Mutating a minibinder against a TPM domain-containing protein

The starting design is an 83-residue minibinder that lays one of its strands alongside a strand of its target, a TPM domain-containing protein from Bacteroidota. None of these binders was made or tested, and all structures and outcomes are computed predictions.

Target sequence: MANSLAQDRFPCINALRVESSIASAEKQTSGELRVHIDMNCRGDVMDRVAGLFTALSMHKTEARNGVLIYLAIKDRKFAVIGDGGINEKVQDEFWQSTYDAALPHFKSEDFSTGLCSAIETCGKALSEHFPYCEDDVNELDNGISWGL

Starting binder sequence: MSKPLRILLKARINSDDMMVVFLWIESDDESEDLEAILEKEKEAVKKLIKKKKDSDYKSFSALIEVEDIETGEKKTGSLKYER

Co-folded model of the target and the binder:
């Protein structure tokens, strides 16, 4: 469900589309995939994304397979952060391919398509290496984390 | 004028934990040489380690790679800290 405050502050993002994309990806995997969107990235981007990874508890999965996608719209910063479990399974080219899937859309200011492309790329890797487990509860929390 | 950079950080926390950050940023300062950019990102990582709220870090090591995507030039660096 879209947050109406977020819709007012981030009109360039189709939140329902992005949330639906997250939900689709998470249904295929035991891994966790989160998206955080800022308008501006205050301070150093490395510090911001590391703090978000911890604050969103992305490091607390048993398989260390959390992935965080970060976008700062006006500062034009994009990051994909993965934990050690996913890094052990993918080649370095995976991180580049996630970037390559999203960047053309970000450059044309189609942020929703760019985010959905990154989500799909990460979701494919997560489903390949950490497939859905029958014991998983169907999760409905597909919310975006917003930098309000 | 901006310069598209790729930064790869591979960090090991407490010997067994690992986190990978892949970044794309545009640098506002095209005159900055890749070594200067690398040193700036190393300082950002050092500040992260020093935070009290990061007390989970008993030890920390990282490999950082900065690439100018247009030229393919790369610089790599490493850092290691124990508390």

In the binder's second strand, Val20, Phe22 and Trp24 form backbone hydrogen bonds with target Gly82, Val80 and Phe78, and their side chains face the target helix bearing Trp95 and Tyr99. On the strand's other face, binder Val21 and Leu23 meet target Met46, part of a helix that also touches the binder's first helix. Each step below mutates the best design so far and is compared with it.

The first step is V20T/W24V. Binder Val20 rests against target Asn87 and Trp95, while binder Trp24 spreads over target Arg76, Phe78, Tyr99 and Leu103 and hydrogen-bonds to Tyr99. The variant ranks better, and both mutations are carried forward. The backbone pairing survives, Thr20 adds a hydrogen bond to target Asn87, and Val24 still touches target Tyr99. Threonine offers valine's shape with a hydroxyl, which may suit this partly polar spot, though neither mutation is tried alone.

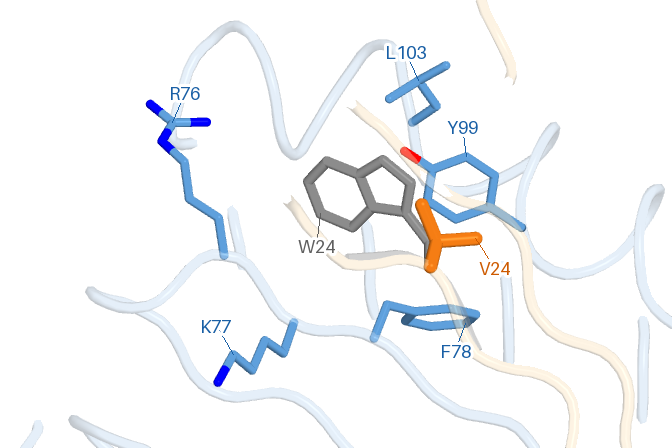
W24V, with the old side chain in gray, the new one in orange, and target Arg76, Lys77, Phe78, Tyr99 and Leu103 in blue. Only one of the repeated predictions is pictured each time, with dashes for its possible hydrogen bonds; some don't hold up in repeat predictions, and the text doesn't count them.

Next, D17N removes the charge from a binder loop residue that forms a salt bridge with target Arg64. The modelled interface improves, so the mutation stays. Asn17 lies against target Gly84 and hydrogen-bonds to target Glu88, while binder Asp16 takes over the salt bridge. Binder Lys10 gains a hydrogen bond to target Asn87, and binder Met19 shifts from target Ile81 to Asp83. A neutral amide probably sits more comfortably near Glu88 than another acid would.

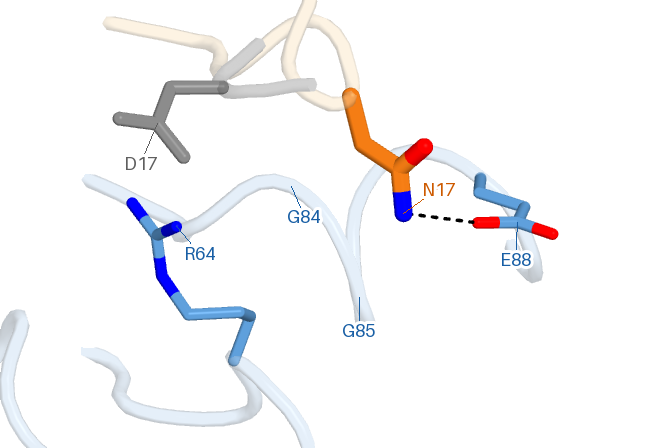
D17N beside target Arg64, Gly84, Gly85 and Glu88.

K10Y/M18A/L48I alters a strand, a loop and a helix. Binder Lys10 bonds to target Asn87 and forms a salt bridge with Asp92, the backbone of binder Met18 also bonds to Asn87, and binder Leu48 touches target Asp47 and Ala50. This variant comes out far behind in the prediction and is dropped. It cannot be placed reliably on the target, so there are no new contacts to show which mutation is responsible.

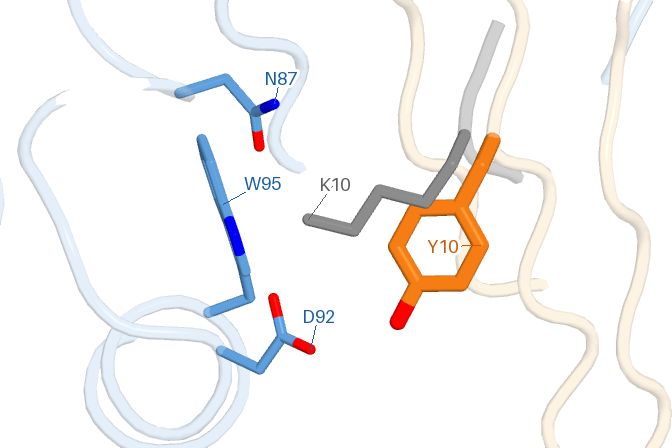
K10Y, overlaid on the earlier design's pose, with target Asn87, Asp92 and Trp95.

R6Q puts a shorter, neutral side chain in the binder's first strand, where Arg6 hydrogen-bonds to target Gln96. The result is a much poorer predicted binder with an uncertain position, and arginine is retained. The loss of such a small contact does not readily explain so large an effect.

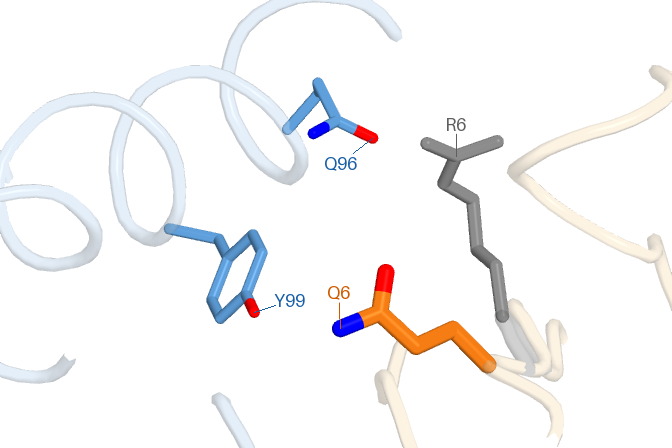
R6Q, overlaid on the earlier design's pose, with target Gln96 and Tyr99.

L23A trims a leucine of the binder's pairing strand that nestles among target Val45, Met46 and Ala79. The design ranks far worse and is set aside. No dependable arrangement of the complex emerges. Alanine's methyl group probably leaves this hydrophobic patch unfilled, depriving the paired strands of support.

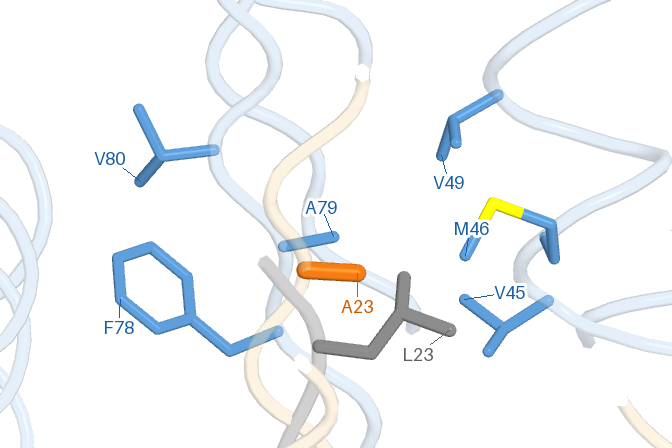
L23A among target Val45, Met46, Val49, Phe78, Ala79 and Val80.

N17P/M18E/L48I returns to the loop and helix. Binder Asn17 contacts target Gly84 and Glu88, binder Met18 bonds through its backbone to target Asn87, and binder Leu48 leans on target Asp47 and Ala50. The modelled interaction gets stronger, and this becomes the best design so far. Pro17 keeps the Gly84 contact but gives up the bond to Glu88, and Glu18 preserves the backbone bond. Ile48 additionally reaches target Met46, and binder Phe22 now touches target Phe78. Proline may steady the loop and isoleucine may fit the target helix more closely, but their contributions cannot be separated.

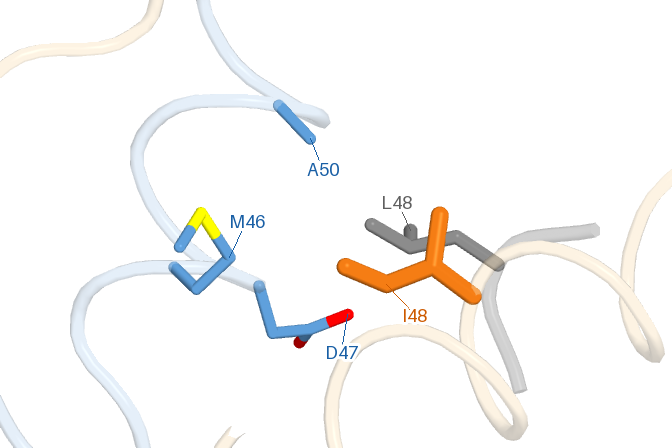
L48I against target Met46, Asp47 and Ala50.

K10Y/K47S replaces two binder lysines: Lys10, the partner of target Asn87 and Asp92, and Lys47, which has no lasting target contact. The modelled interface deteriorates sharply, and neither mutation is kept. Tyr10 only grazes Asp92, and binder Asp16, Met19 and Phe22 lose their respective contacts with target Arg64, Asp83 and Phe78. K10Y is the likelier cause, since tyrosine cannot supply the salt bridge, although an effect of K47S on the helix remains possible.

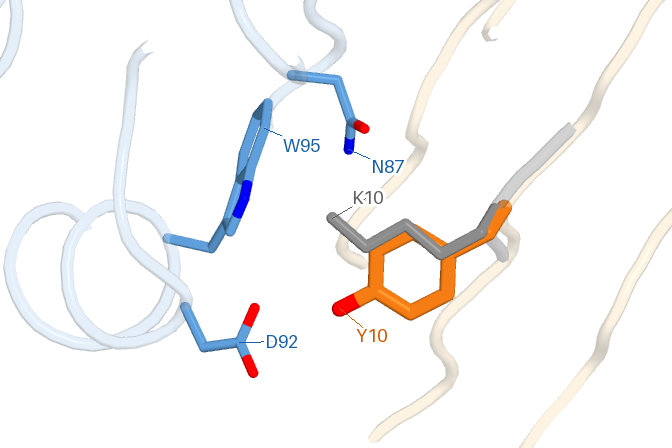
K10Y near target Asn87, Asp92 and Trp95.

T20D/F22D/E41A adds acids to the pairing strand and takes one from the helix. Binder Thr20 contacts target Gly82, Asn87 and Trp95, binder Phe22 sits among target Phe78, Trp95, Gln96 and Tyr99, and binder Glu41 lies near the similarly charged target Asp44. The variant ranks far worse and is discarded. The binder shifts, none of the new residues holds a steady contact, and the links to target Asn87 and Arg64 disappear. Burying carboxylates against aromatic rings is costly, which probably outweighs any relief of repulsion at Asp44.

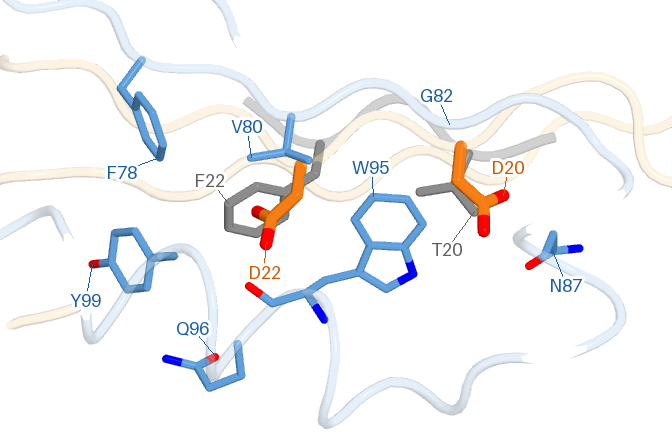
F22D and T20D with target Phe78, Val80, Gly82, Asn87, Trp95, Gln96 and Tyr99.

V45A shortens a binder helix residue that touches target Met46. It comes out behind in the prediction, so valine stays. Ala45 makes no persistent contact with the target, and binder Ile48 loses touch with target Asp47. Valine seems to help enclose the methionine and seat the binder's helix.

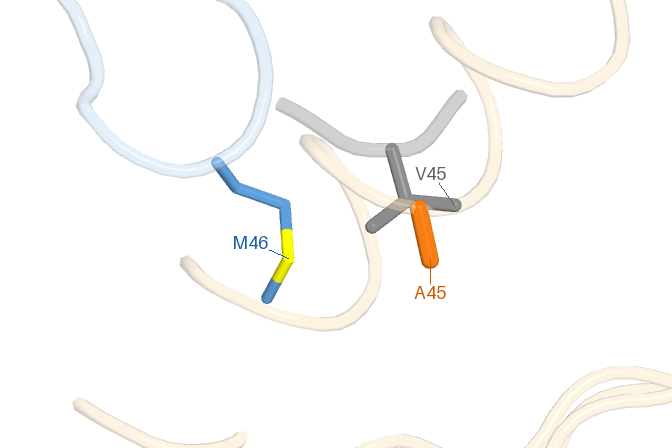
V45A next to target Met46.

In V24L/E41D/K52E, binder Val24 starts out paired with target Phe78 and touching Tyr99, binder Glu41 is near target Asp44, and binder Lys52 just brushes target Thr54. The combination is a far poorer predicted binder and is not adopted. Its placement is too uncertain to interpret. Leucine favors strands less than valine does, and added negative charge may be unwelcome near target Asp44 and Asp47, but both ideas are conjecture.

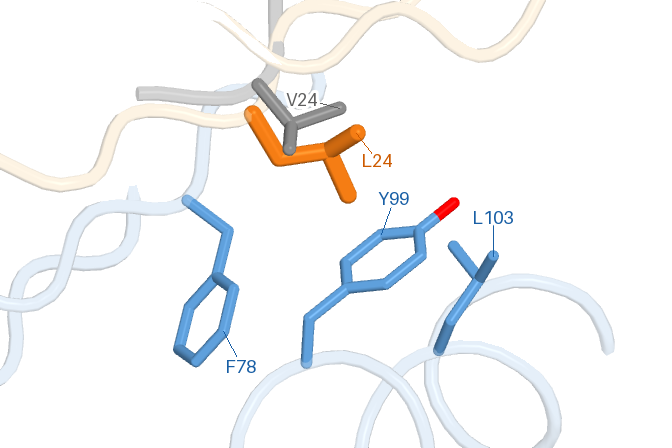
V24L with target Phe78, Tyr99 and Leu103.

E18A/K40R/S61V changes binder Glu18, whose backbone bonds to target Asn87, along with binder Lys40 and Ser61, neither of which consistently touches the target. The modelled interaction gets much weaker, and the mutations are dropped. Ala18 only skims target Asp83, Gly84 and Asn87, while binder Lys10, Asp16 and Met19 lose their links to target Asn87, Arg64 and Asp83. Alanine could make the same backbone bond, so the cause may be an indirect change in the loop or fold.

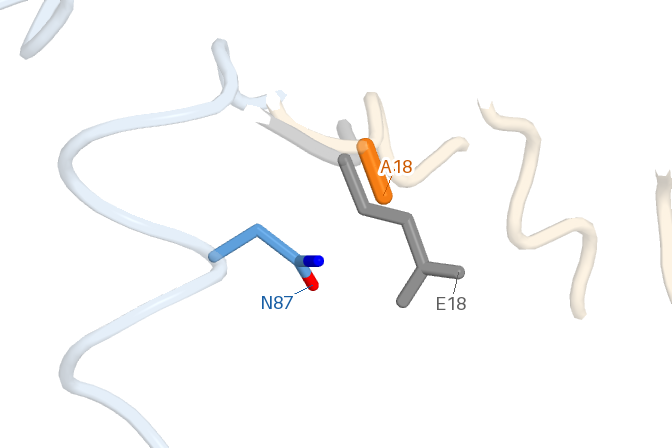
E18A beside target Asn87.

R6K/F22Y/E41A comes next. By now binder Arg6 scarcely reaches target Gln96, while binder Phe22 fills the site between target Phe78, Trp95, Gln96 and Tyr99, and binder Glu41 remains near target Asp44. The design ranks far worse and is rejected, with no trustworthy model of the complex. Tyrosine's hydroxyl might be hard to accommodate, but either accompanying mutation could be responsible.

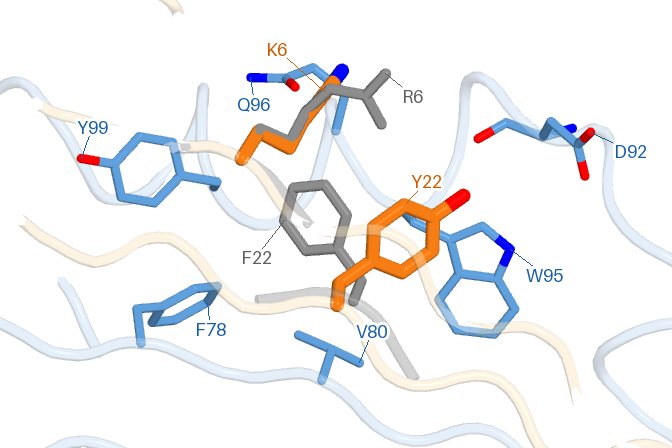
F22Y and R6K, overlaid on the earlier design's pose, with target Phe78, Val80, Asp92, Trp95, Gln96 and Tyr99.

K10H/E18S/F22W changes binder Lys10 and Glu18, both bonded to target Asn87, and enlarges the ring that lies against target Trp95 and Tyr99. In the prediction it falls far behind, leaving the best design so far unchanged. The binder finds no convincing position. Histidine, short and mostly neutral, is probably a poor partner for target Asp92, and tryptophan may fit the aromatic site less well.

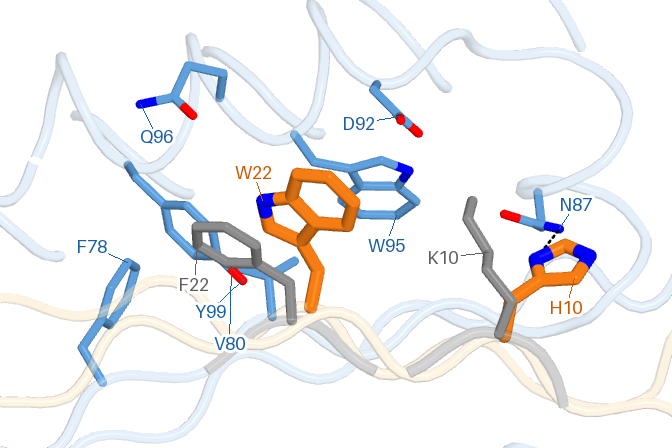
F22W and K10H with target Phe78, Val80, Asn87, Asp92, Trp95, Gln96 and Tyr99.

P17L/F22H replaces the binder proline resting on target Gly84 and the phenylalanine in the target's aromatic site. The modelled interface deteriorates greatly, and both original residues stay. His22 keeps the backbone pairing with target Val80 and hydrogen-bonds to target Trp95 and Tyr99, but no longer lies against Phe78 or Gln96. Leu17 makes only glancing contact with target Arg64, and the links from binder Lys10, Asp16 and Met19 to target Asn87, Arg64 and Asp83 are lost. New hydrogen bonds apparently do not make up for reduced packing and a disturbed loop.

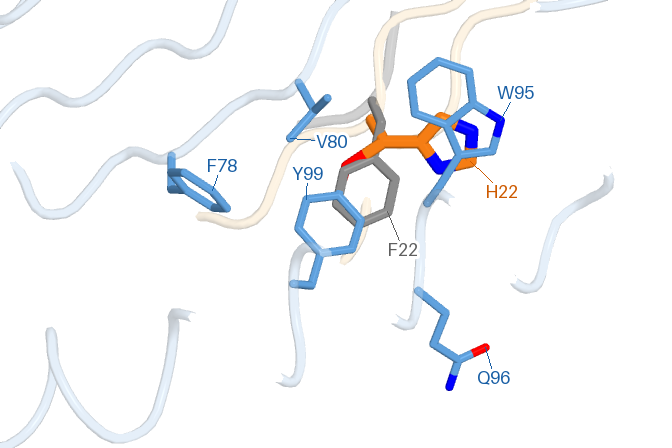
F22H among target Phe78, Val80, Trp95, Gln96 and Tyr99.

E18L/F22W/V24L adds hydrophobic bulk where binder Glu18 bonds to target Asn87 and binder Phe22 and Val24 flank target Tyr99. This is a much poorer predicted binder, and it is not kept. The strands still pair, but Trp22 trades target Phe78 and Gln96 for Asp92, Leu24 moves from target Tyr99 to Leu103, and the Leu18 backbone bonds to target Arg64. Binder Lys10, Asp16 and Met19 lose the same links as in the previous step. The larger side chains may seat the strand differently, at the loop's expense.

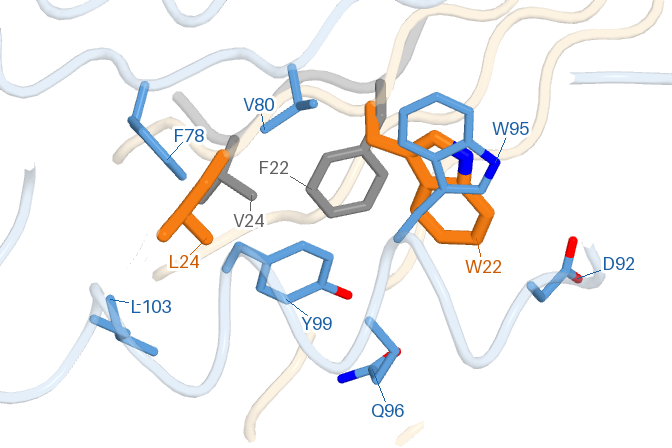
F22W and V24L with target Phe78, Val80, Asp92, Trp95, Gln96, Tyr99 and Leu103.

D16W/E18N/K52H alters binder Asp16, the salt-bridge partner of target Arg64, together with binder Glu18, bonded to target Asn87, and binder Lys52, at the edge of target Thr54. The variant ranks far worse and is left behind. How it would sit is unresolved. Swapping a small acid for a bulky neutral ring rules out that salt bridge, a plausible cause that this step does not isolate.

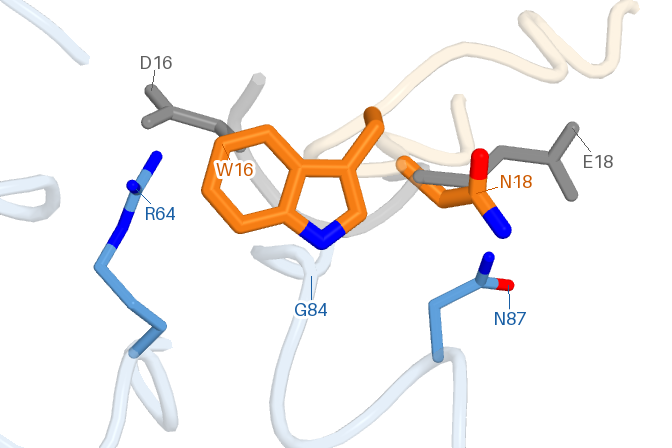
E18N and D16W near target Arg64, Gly84 and Asn87.

R6K on its own preserves the positive charge of binder Arg6, which only lightly touches target Gln96. It comes out far behind in the prediction, with no reliable placement, and arginine stays. The contacts do not explain this. Since glutamine also fares badly here, arginine may matter to the binder's own structure. The result also means that F22Y cannot be judged from the earlier combination containing R6K.

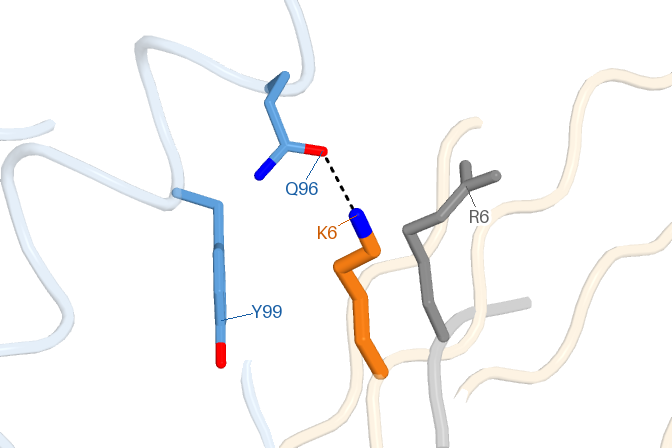
R6K beside target Gln96 and Tyr99.

The best design overall carries D17P/M18E/V20T/W24V/L48I. It ranks far better than the start, and its interface is predicted with confidence.

Final binder sequence: MSKPLRILLKARINSDPEMTVFLVIESDDESEDLEAILEKEKEAVKKIIKKKKDSDYKSFSALIEVEDIETGEKKTGSLKYER

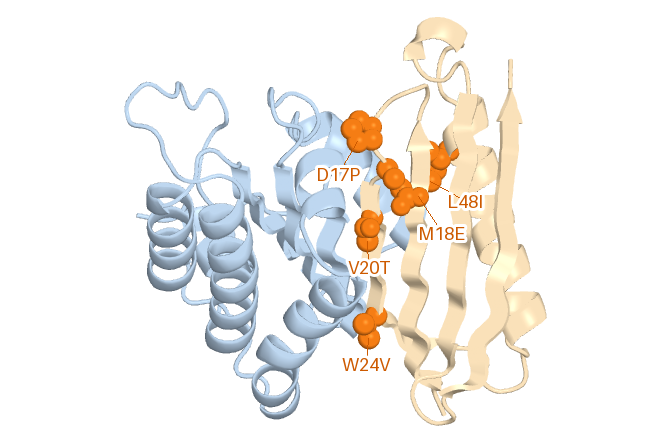
The whole final complex, with the target in pale blue, the binder in pale orange, and side chains that differ from the start as orange spheres.

Against this target, the predictions favor a binder strand that pairs with target Phe78, Val80 and Gly82. On one face they favor a small polar threonine at binder position 20 for target Asn87, phenylalanine at 22 for the aromatic site, and a compact valine at 24. On the other, they favor hydrophobic side chains around target Met46, supplied by binder Leu9, Val21, Leu23, Val45 and Ile48. Cutting binder Leu23 or Val45 back to alanine is unfavorable, especially Leu23.

Around this core, the predictions favor binder Lys10 facing target Asn87 and Asp92, binder Asp16 facing target Arg64, and an uncharged asparagine or proline at binder position 17 against target Gly84. They also favor keeping binder Arg6, despite its slight contact. They argue against acids at binder positions 20 and 22, larger or more polar rings at 22, and removing either salt bridge, although these warnings rest on mutations made in combination.